Client: The target is the archaeal 50S ribosomal protein L35Ae: MATKERTGIIKSFRRGQHVVHDYVTIVEVEGDVDRAALVGARVDWKREDGFQIRGRVQSPHGNGRAVLVRWRKGFPPQGIGGRVTIRAE

The starting binder is a nanobody, numbered sequentially along its chain: EVQLLESGGGLVQPGGSLRLSCAASGRTSGIANMGWFRQAPGKGREFVATIIVIFGNTYYGDSVKGRFTISRDNSKNTAYLQMNSLRAEDTAVYYCAAARGGGRLRRTDRGYAYWGQGTQVTVSS

The predicted pose of the binder on its target:
Amino acid sequence: MATKERTGIIKSFRRGQHVVHDYVTIVEVEGDVDRAALVGARVDWKREDGFQIRGRVQSPHGNGRAVLVRWRKGFPPQGIGGRVTIRAE
Amino acid sequence: EVQLLESGGGLVQPGGSLRLSCAASGRTSGIANMGWFRQAPGKGREFVATIIVIFGNTYYGDSVKGRFTISRDNSKNTAYLQMNSLRAEDTAVYYCAAARGGGRLRRTDRGYAYWGQGTQVTVSS
């Protein structure tokens, strides 16, 4: 059975944005996957205290393993470097 | 740009089994869903089953749940439909369908951009 989740690491906010509420981060996806097939997938970031933010894969980014993720809320800078889960729903 | 080719159809007795295959070729990067639909004479196209390629989630139409299993070989661009306990009402042309992008289940024909030509399944005594 294929896995129902993938893991990613939040690398940075998207370079060049100048907004108070930055809603887009670069996420590097673990493993070799077809990133174009991940567009629209659900992404969850959870803090250890239970706070969580949901986003969606927007598009592949660059030539490596990265995607852009658009978050429902402004993403906190403290979450950079953290793990996310990527799933169908 | 994406071509889908179904195989495995045929004539089978009630209670029998068949396994359908759907091979995708061409520009297959970005295909996120593969599924099966069927159409009996004089009826509309009915959803049968779908699988999300990367994550493996599956969903089945109510009339086939428990009898049919969709699967995919991760190393190939091929989806399979294992059809068990076949009944006369399963007689139809079975179509493979595929959709790009979106890690969501797609259960209606409007969600699929690519279609095979179909393979006939006939369940008869």
């Amino acid at each position: 059975m294929a896995t129902k989740e993938r893991t990613g690491i939040i690398k940075s906010f998207r370079r060049g944005q100048h907004v108070v509420h930055d809603y887009v981060t670069i996420v590097e996806v673990e493993g070799d996957v077809d990133r174009a097939a991940l567009v629209g997938a659900r992404v969850d970031w959870k803090r250890e205290d239970g706070f969580q933010i949901r986003g969606r894969v927007q598009s592949p980014h660059g030539n490596g393993r990265a995607v852009l993720v658009r978050w429902r809320k402004g993403f906190p800078p403290q979450g950079i470097g953290g793990r996310v889960t990527i799933r169908a729903e | 740009e994406v071509q889908l080719l179904e195989s495995g159809g045929g004539l089978v007795q009630p209670g029998g089994s068949l396994r359908l295959s759907c091979a995708a070729s061409g520009r297959t990067s970005g295909i996120a869903n593969m599924g099966w639909f069927r159409q009996a004479p004089g009826k509309g196209r009915e959803f049968v089953a779908t699988i999300i390629v990367i994550f493996g989630n599956t969903y089945y139409g109510d009339s086939v749940k428990g009898r049919f299993t969709i699967s995919r070989d991760n190393s190939k661009n091929t989806a399979y439909l294992q059809m068990n306990s076949l009944r006369a009402e399963d007689t139809a042309v079975y179509y493979c369908a595929a959709a790009r992008g979106g890690g969501r289940l797609r259960r209606t024909d409007r969600g699929y951009a690519y279609w095979g030509q179909g393979t006939q399944v006939t369940v008869s005594s």

Where do they meet?

Consultant: Around the target's short helix, Ala36 to Leu38, and the neighboring strands and loops. The binder's Ser29 and Gly30, in CDR1, hydrogen-bond to target Asp34. Its Ile54 and Phe55, in CDR2, cover a patch around target Leu38, and its Gly102, in CDR3, bonds backbone to backbone with target Val39. Every structure and binding outcome here is computed, not measured.

Client: Thr28 to Asn with Phe55 to Tyr: keep or toss?

Consultant: Toss; predicted binding worsens sharply. Binder Thr28 only grazes target Asp34, but Phe55 nestles among target residues including Leu38, Ala41 and Ile86. The candidate has no reliable pose. A hydroxyl may suit that greasy patch poorly, though the two mutations can't be separated.

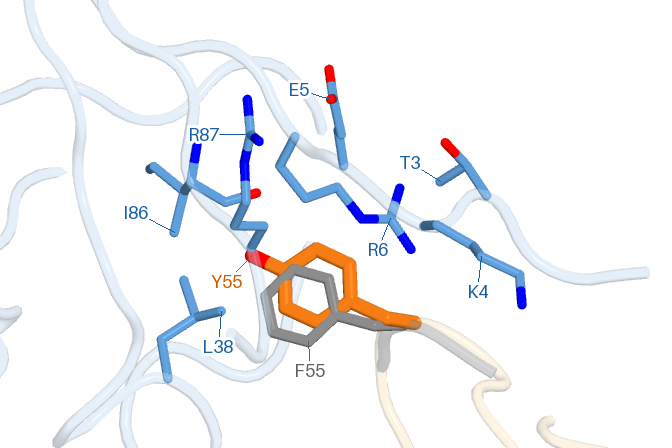
Phe55 to Tyr, overlaid on the earlier pose, with the old side chain gray, the new one orange, and target residues including Leu38 and Ile86 blue. Each close-up shows one of several predicted models, with close polar atoms joined by dashes; the text goes by what most predictions agree on, which may be fewer bonds.

Client: If we introduce Ile31 to Lys, should we expect improvement?

Consultant: No, expect a steep decline. This CDR1 isoleucine lightly brushes target Asp34 and Ala37, and with lysine the binder can't be placed confidently. Such faint contacts don't explain the loss.

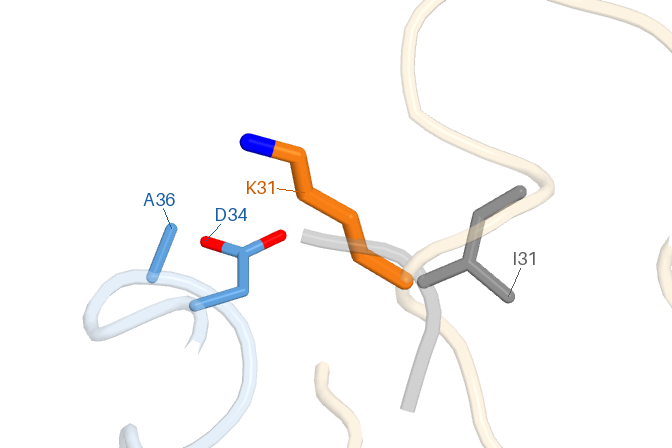
Ile31 to Lys, beside target Asp34 and Ala36.

Client: Does Phe55 to Thr enhance predicted affinity over the working design?

Consultant: No, it's predicted to be greatly diminished. No dependable pose emerges. Small, polar threonine probably can't replace the ring's broad contact with target Leu38, Ala41 and Ile86.

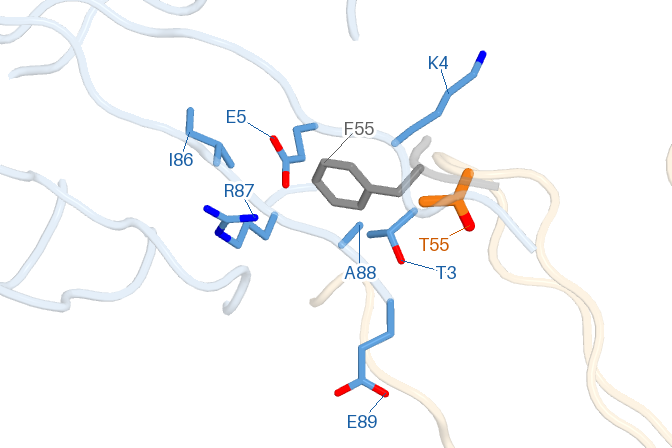
Phe55 to Thr, near target Lys4, Ile86 and Ala88.

Client: Would Gly30 to Asn with Gly102 to Glu hurt?

Consultant: Yes, it's predicted to hurt badly. Both binder glycines bond through their backbones, Gly30 to target Asp34 and Gly102 to target Val39. Side chains might disturb these close approaches, but the new pose is uncertain, and either mutation could be responsible.

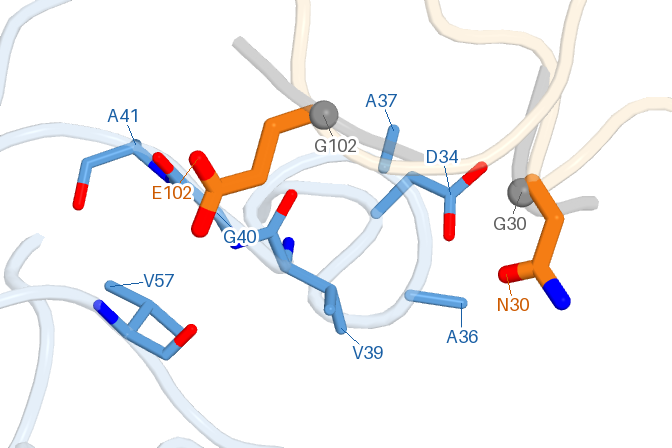
Gly30 to Asn and Gly102 to Glu, overlaid on the earlier pose near target Asp34 and Val39.

Client: Does Phe55 to Trp with Gly101 to Arg reduce modelled affinity?

Consultant: Yes, modelled affinity drops steeply, and there's no trustworthy pose. Tryptophan may be too bulky for the phenylalanine's niche. However, binder Gly101, which skims target Ala36 and Val39, also gains a long, charged side chain.

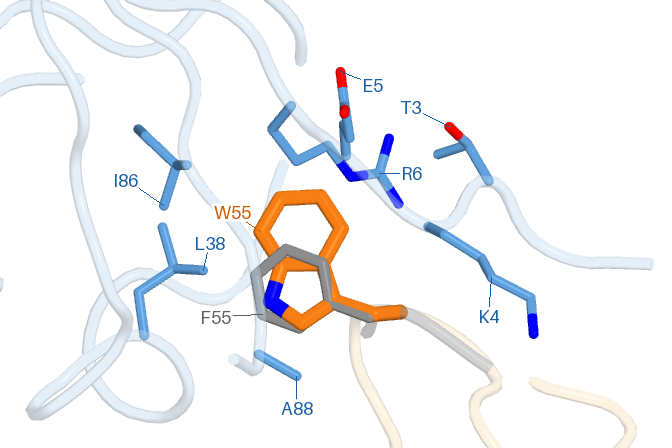
Phe55 to Trp, overlaid on the earlier pose near target Arg6, Leu38 and Ile86.

Client: If we change Gly30 to Ala, does the binder hold on any differently?

Consultant: Yes, its predicted hold is far weaker. The glycine's backbone bonds to target Asp34, and one added methyl leaves no convincing pose. This spot may need glycine's small size or its freedom to adopt unusual backbone angles.

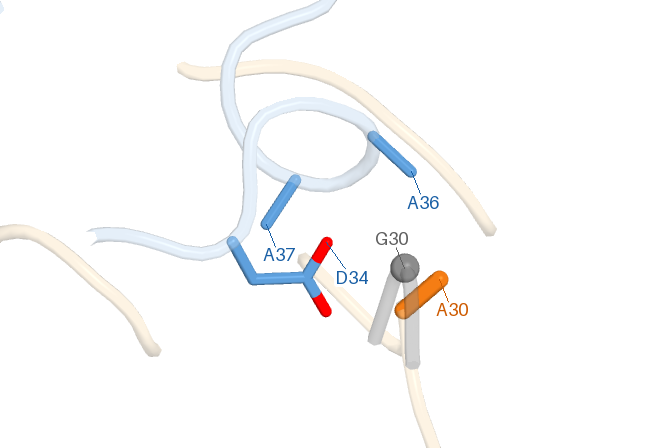
Gly30 to Ala, beside target Asp34, Ala36 and Ala37.

Client: Gly103 to Thr: keep or toss?

Consultant: Keep; predicted binding improves. This CDR3 glycine hardly reaches the target. Threonine rests against target Leu38 and Ala41 and hydrogen-bonds with target Glu89, so its mix of methyl and hydroxyl seems to suit this partly polar edge. Binder Ile54 also gains contact with target Val33, and binder Arg104 with target Glu89. This becomes the working design.

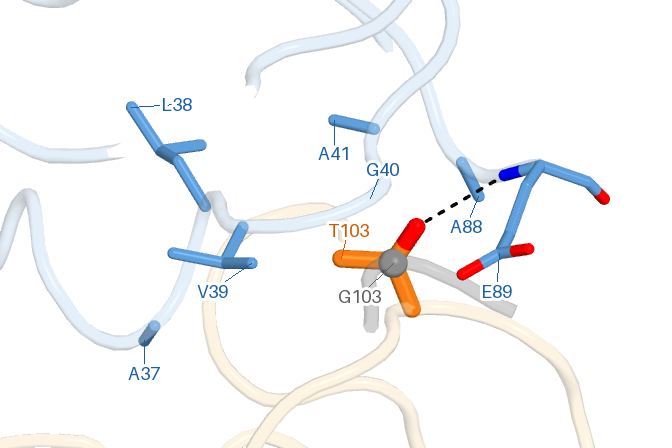
Gly103 to Thr, among target Leu38, Ala41 and Glu89.

Client: If we introduce Ile54 to Met with Phe55 to Trp, should we expect improvement?

Consultant: No, expect a large decline. Binder Ile54 lies against target Arg6, Val33, Ala37 and Leu38, next to the phenylalanine. Both replacements are hydrophobic, yet the candidate finds no clear seat, suggesting that shape matters too.

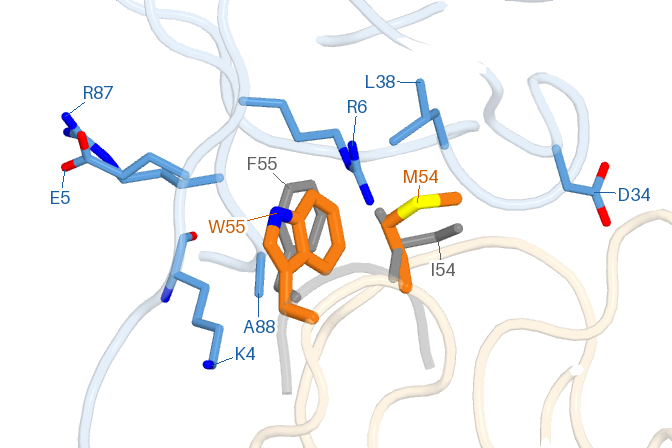
Ile54 to Met and Phe55 to Trp, near target Arg6, Asp34 and Leu38.

Client: Does Asn57 to Ser enhance computed affinity?

Consultant: No, computed affinity is much diminished. This CDR2 asparagine grazes target Lys4 and Ala88, while serine grazes target Thr3 and Lys4. Binder Ile54 also trades packing against target Arg6 for Asp34. The loop may shift, but these small changes don't account for so large a drop.

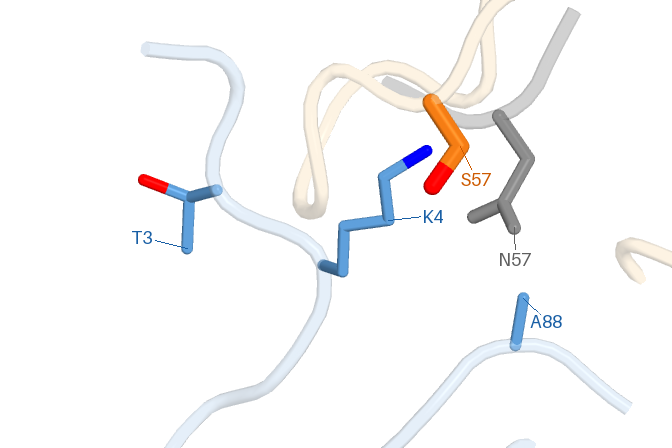
Asn57 to Ser, near target Thr3, Lys4 and Ala88.

Client: Would Ile52 to Leu hurt?

Consultant: No, the prediction shows no real effect. Either side chain at this CDR2 position just brushes target Ala88. Binder Thr103 gains a hydrogen bond to target Glu89, while binder Phe55 loses packing against target Lys4. The working design keeps isoleucine.

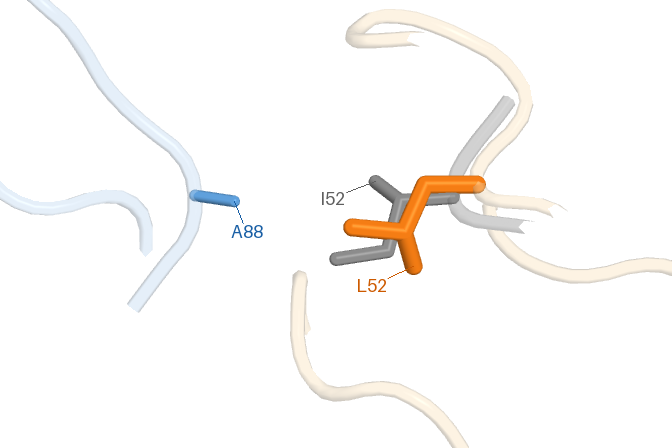
Ile52 to Leu, beside target Ala88.

Client: Does Ile52 to Phe with Gly56 to Glu reduce predicted affinity?

Consultant: No, predicted affinity increases. The larger Phe52 settles against target Ala88, which isoleucine hardly reaches. Glu56 replaces glycine's backbone hydrogen bond to target Lys4 with packing and a salt bridge, and binder Arg106 gains a salt bridge to target Glu89. In exchange, binder Phe55 loses packing against target Lys4 and Arg6, and binder Thr103 against target Ala41. Better filling and charge pairing plausibly outweigh that, though neither mutation can be credited alone. Both join the working design.

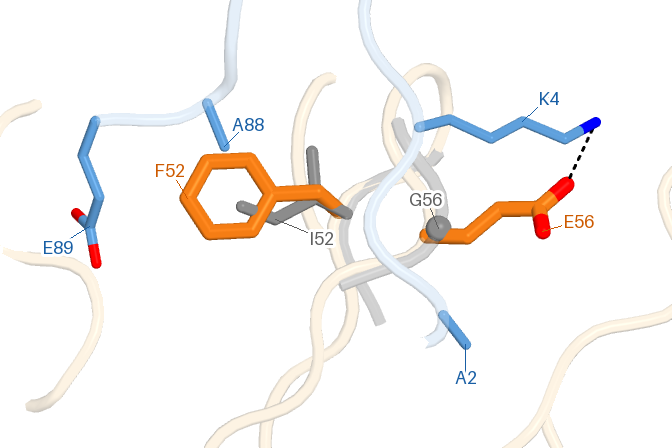
Ile52 to Phe and Gly56 to Glu, near target Lys4, Ala88 and Glu89.

Client: If we change Gly101 to Tyr and Gly102 to Ala, does the binder hold on differently?

Consultant: Yes, it's predicted to hold less well. Tyr101 leans on target Val39, which glycine only skims. Ala102 keeps the backbone bond to that valine and adds contact with target Ala41. But binder Ile54 loses target Val33, so the added bulk may disturb the fit elsewhere.

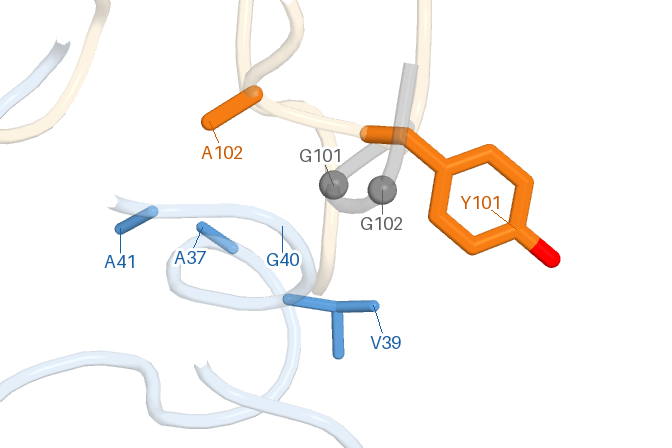
Gly101 to Tyr and Gly102 to Ala near target Val39 and Ala41, with the old binder overlaid on the new pose.

Client: Gly101 to Thr alone: keep or toss?

Consultant: Toss; computed binding is far worse. Glycine lightly touches target Ala36, Ala37 and Val39, whereas threonine brushes only Val39. Binder Ile54 again loses target Val33. Perhaps CDR3 needs glycine's flexibility here to sit against the helix.

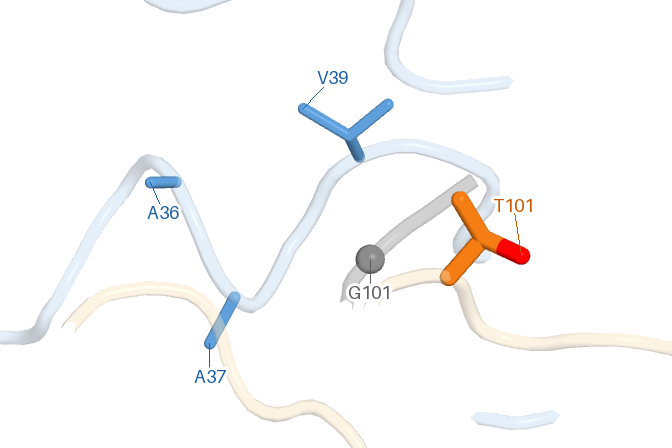
Gly101 to Thr, beside target Ala36, Ala37 and Val39.

Client: If we introduce Ile54 to Val with Gly102 to His, should we expect improvement?

Consultant: No, expect a decline. The shorter valine keeps target Arg6 and Leu38 but loses Val33 and Ala37. Histidine retains the backbone bond to target Val39, adds a hydrogen bond to the backbone of Ala37, and contacts Leu38, Gly40, Ala41 and Ala88. Meanwhile, binder Arg104 approaches target Arg54 and Arg72. Lost packing or repulsion between positive charges may outweigh the new contacts.

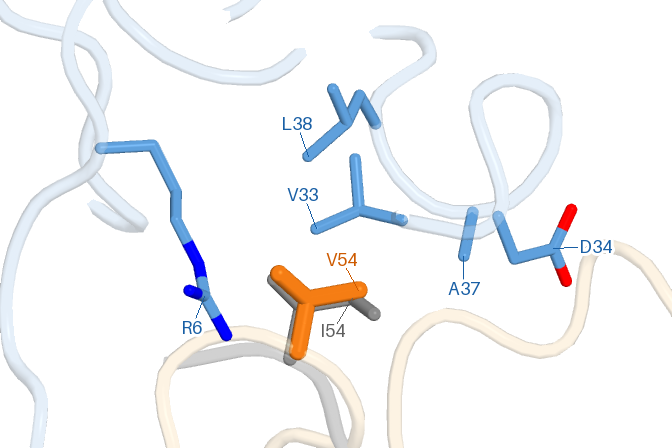
Ile54 to Val, near target Arg6, Val33, Ala37 and Leu38.

Client: Does Ile54 to Leu with Gly101 to Ile enhance expected affinity?

Consultant: No, expected affinity is severely diminished, with no credible pose. Leucine branches differently from the isoleucine that fits against target Val33 and Leu38. Still, losing binder Gly101 could be enough, as the threonine candidate suggests.

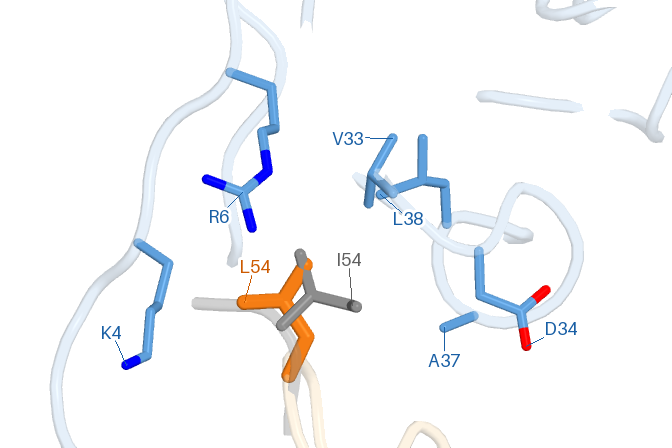
Ile54 to Leu, near target Arg6, Val33 and Leu38.

Client: Would Gly101 to Phe with Arg104 to Gln hurt?

Consultant: Yes, it's predicted to hurt a great deal. Binder Arg104 lies against target Arg56, so neutral glutamine could ease repulsion, though it might sacrifice packing. The pose is unresolved, and any benefit may be masked by replacing the glycine beside the target helix.

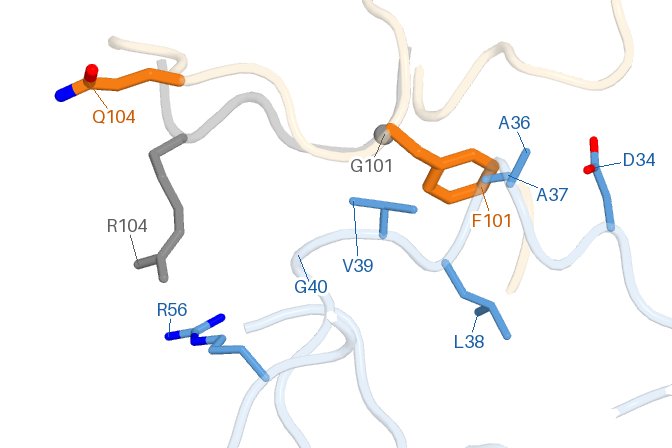
Gly101 to Phe and Arg104 to Gln, overlaid on the earlier pose near target Ala36, Val39 and Arg56.

Client: Does Ser29 to Tyr with Gly101 to Val reduce modelled affinity?

Consultant: Yes, modelled affinity falls sharply. Tyrosine may be too long to reproduce serine's hydrogen bond to target Asp34, and valine may stiffen CDR3. Without a reliable pose, both remain guesses.

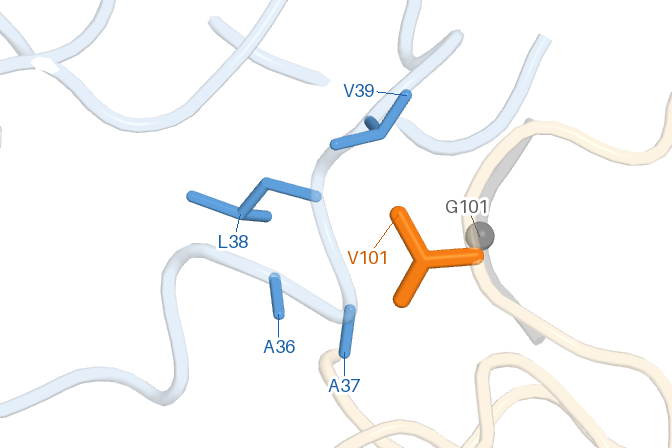
Gly101 to Val, overlaid on the earlier pose beside target Ala36, Ala37 and Val39.

Client: Which design comes out best overall?

Consultant: The one carrying Ile52 to Phe, Gly56 to Glu and Gly103 to Thr: EVQLLESGGGLVQPGGSLRLSCAASGRTSGIANMGWFRQAPGKGREFVATIFVIFENTYYGDSVKGRFTISRDNSKNTAYLQMNSLRAEDTAVYYCAAARGGTRLRRTDRGYAYWGQGTQVTVSS

Its predicted binding is far better than the starting design's, with moderate confidence in the modelled interface.

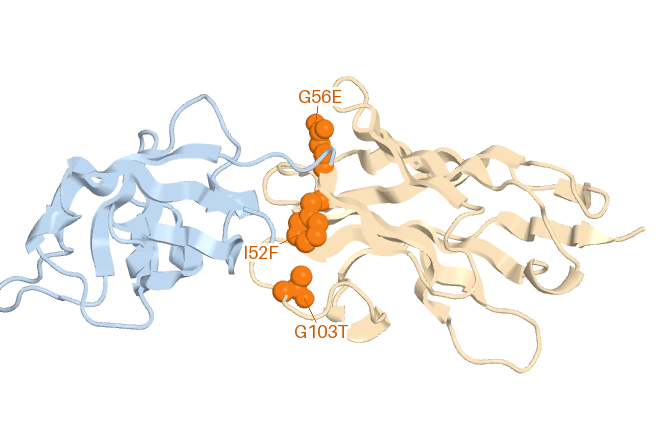
The whole final complex, with the target pale blue, the binder pale orange, and the side chains that differ from the start as orange spheres.

Client: So what does this target want from a binder?

Consultant: The predictions favor a closely fitted hydrophobic center, with binder Ile54 and Phe55 around target Leu38. At its rim, they favor aromatic Phe52 against target Ala88 together with acidic Glu56 facing target Lys4, while binder Tyr59 and Arg106 give target Glu89 a hydrogen bond and a salt bridge. Threonine is favored over glycine at binder position 103, although its initial contacts aren't prominent in the final model.

They also favor small binder residues where the loops approach closely: Ser29 and Gly30 at target Asp34, and Gly101 and Gly102 by target Val39.

The clearest things to avoid, from single mutations, are side chains at binder positions 30 and 101, lysine at 31, threonine at 55 and serine at 57. Enlarging binder Phe55 or replacing Ser29, Ile54 or Gly102 also looks unfavorable, but that evidence comes only from paired mutations. Extra contacts alone don't ensure better predicted binding, especially when binder Ile54 loses part of its fit.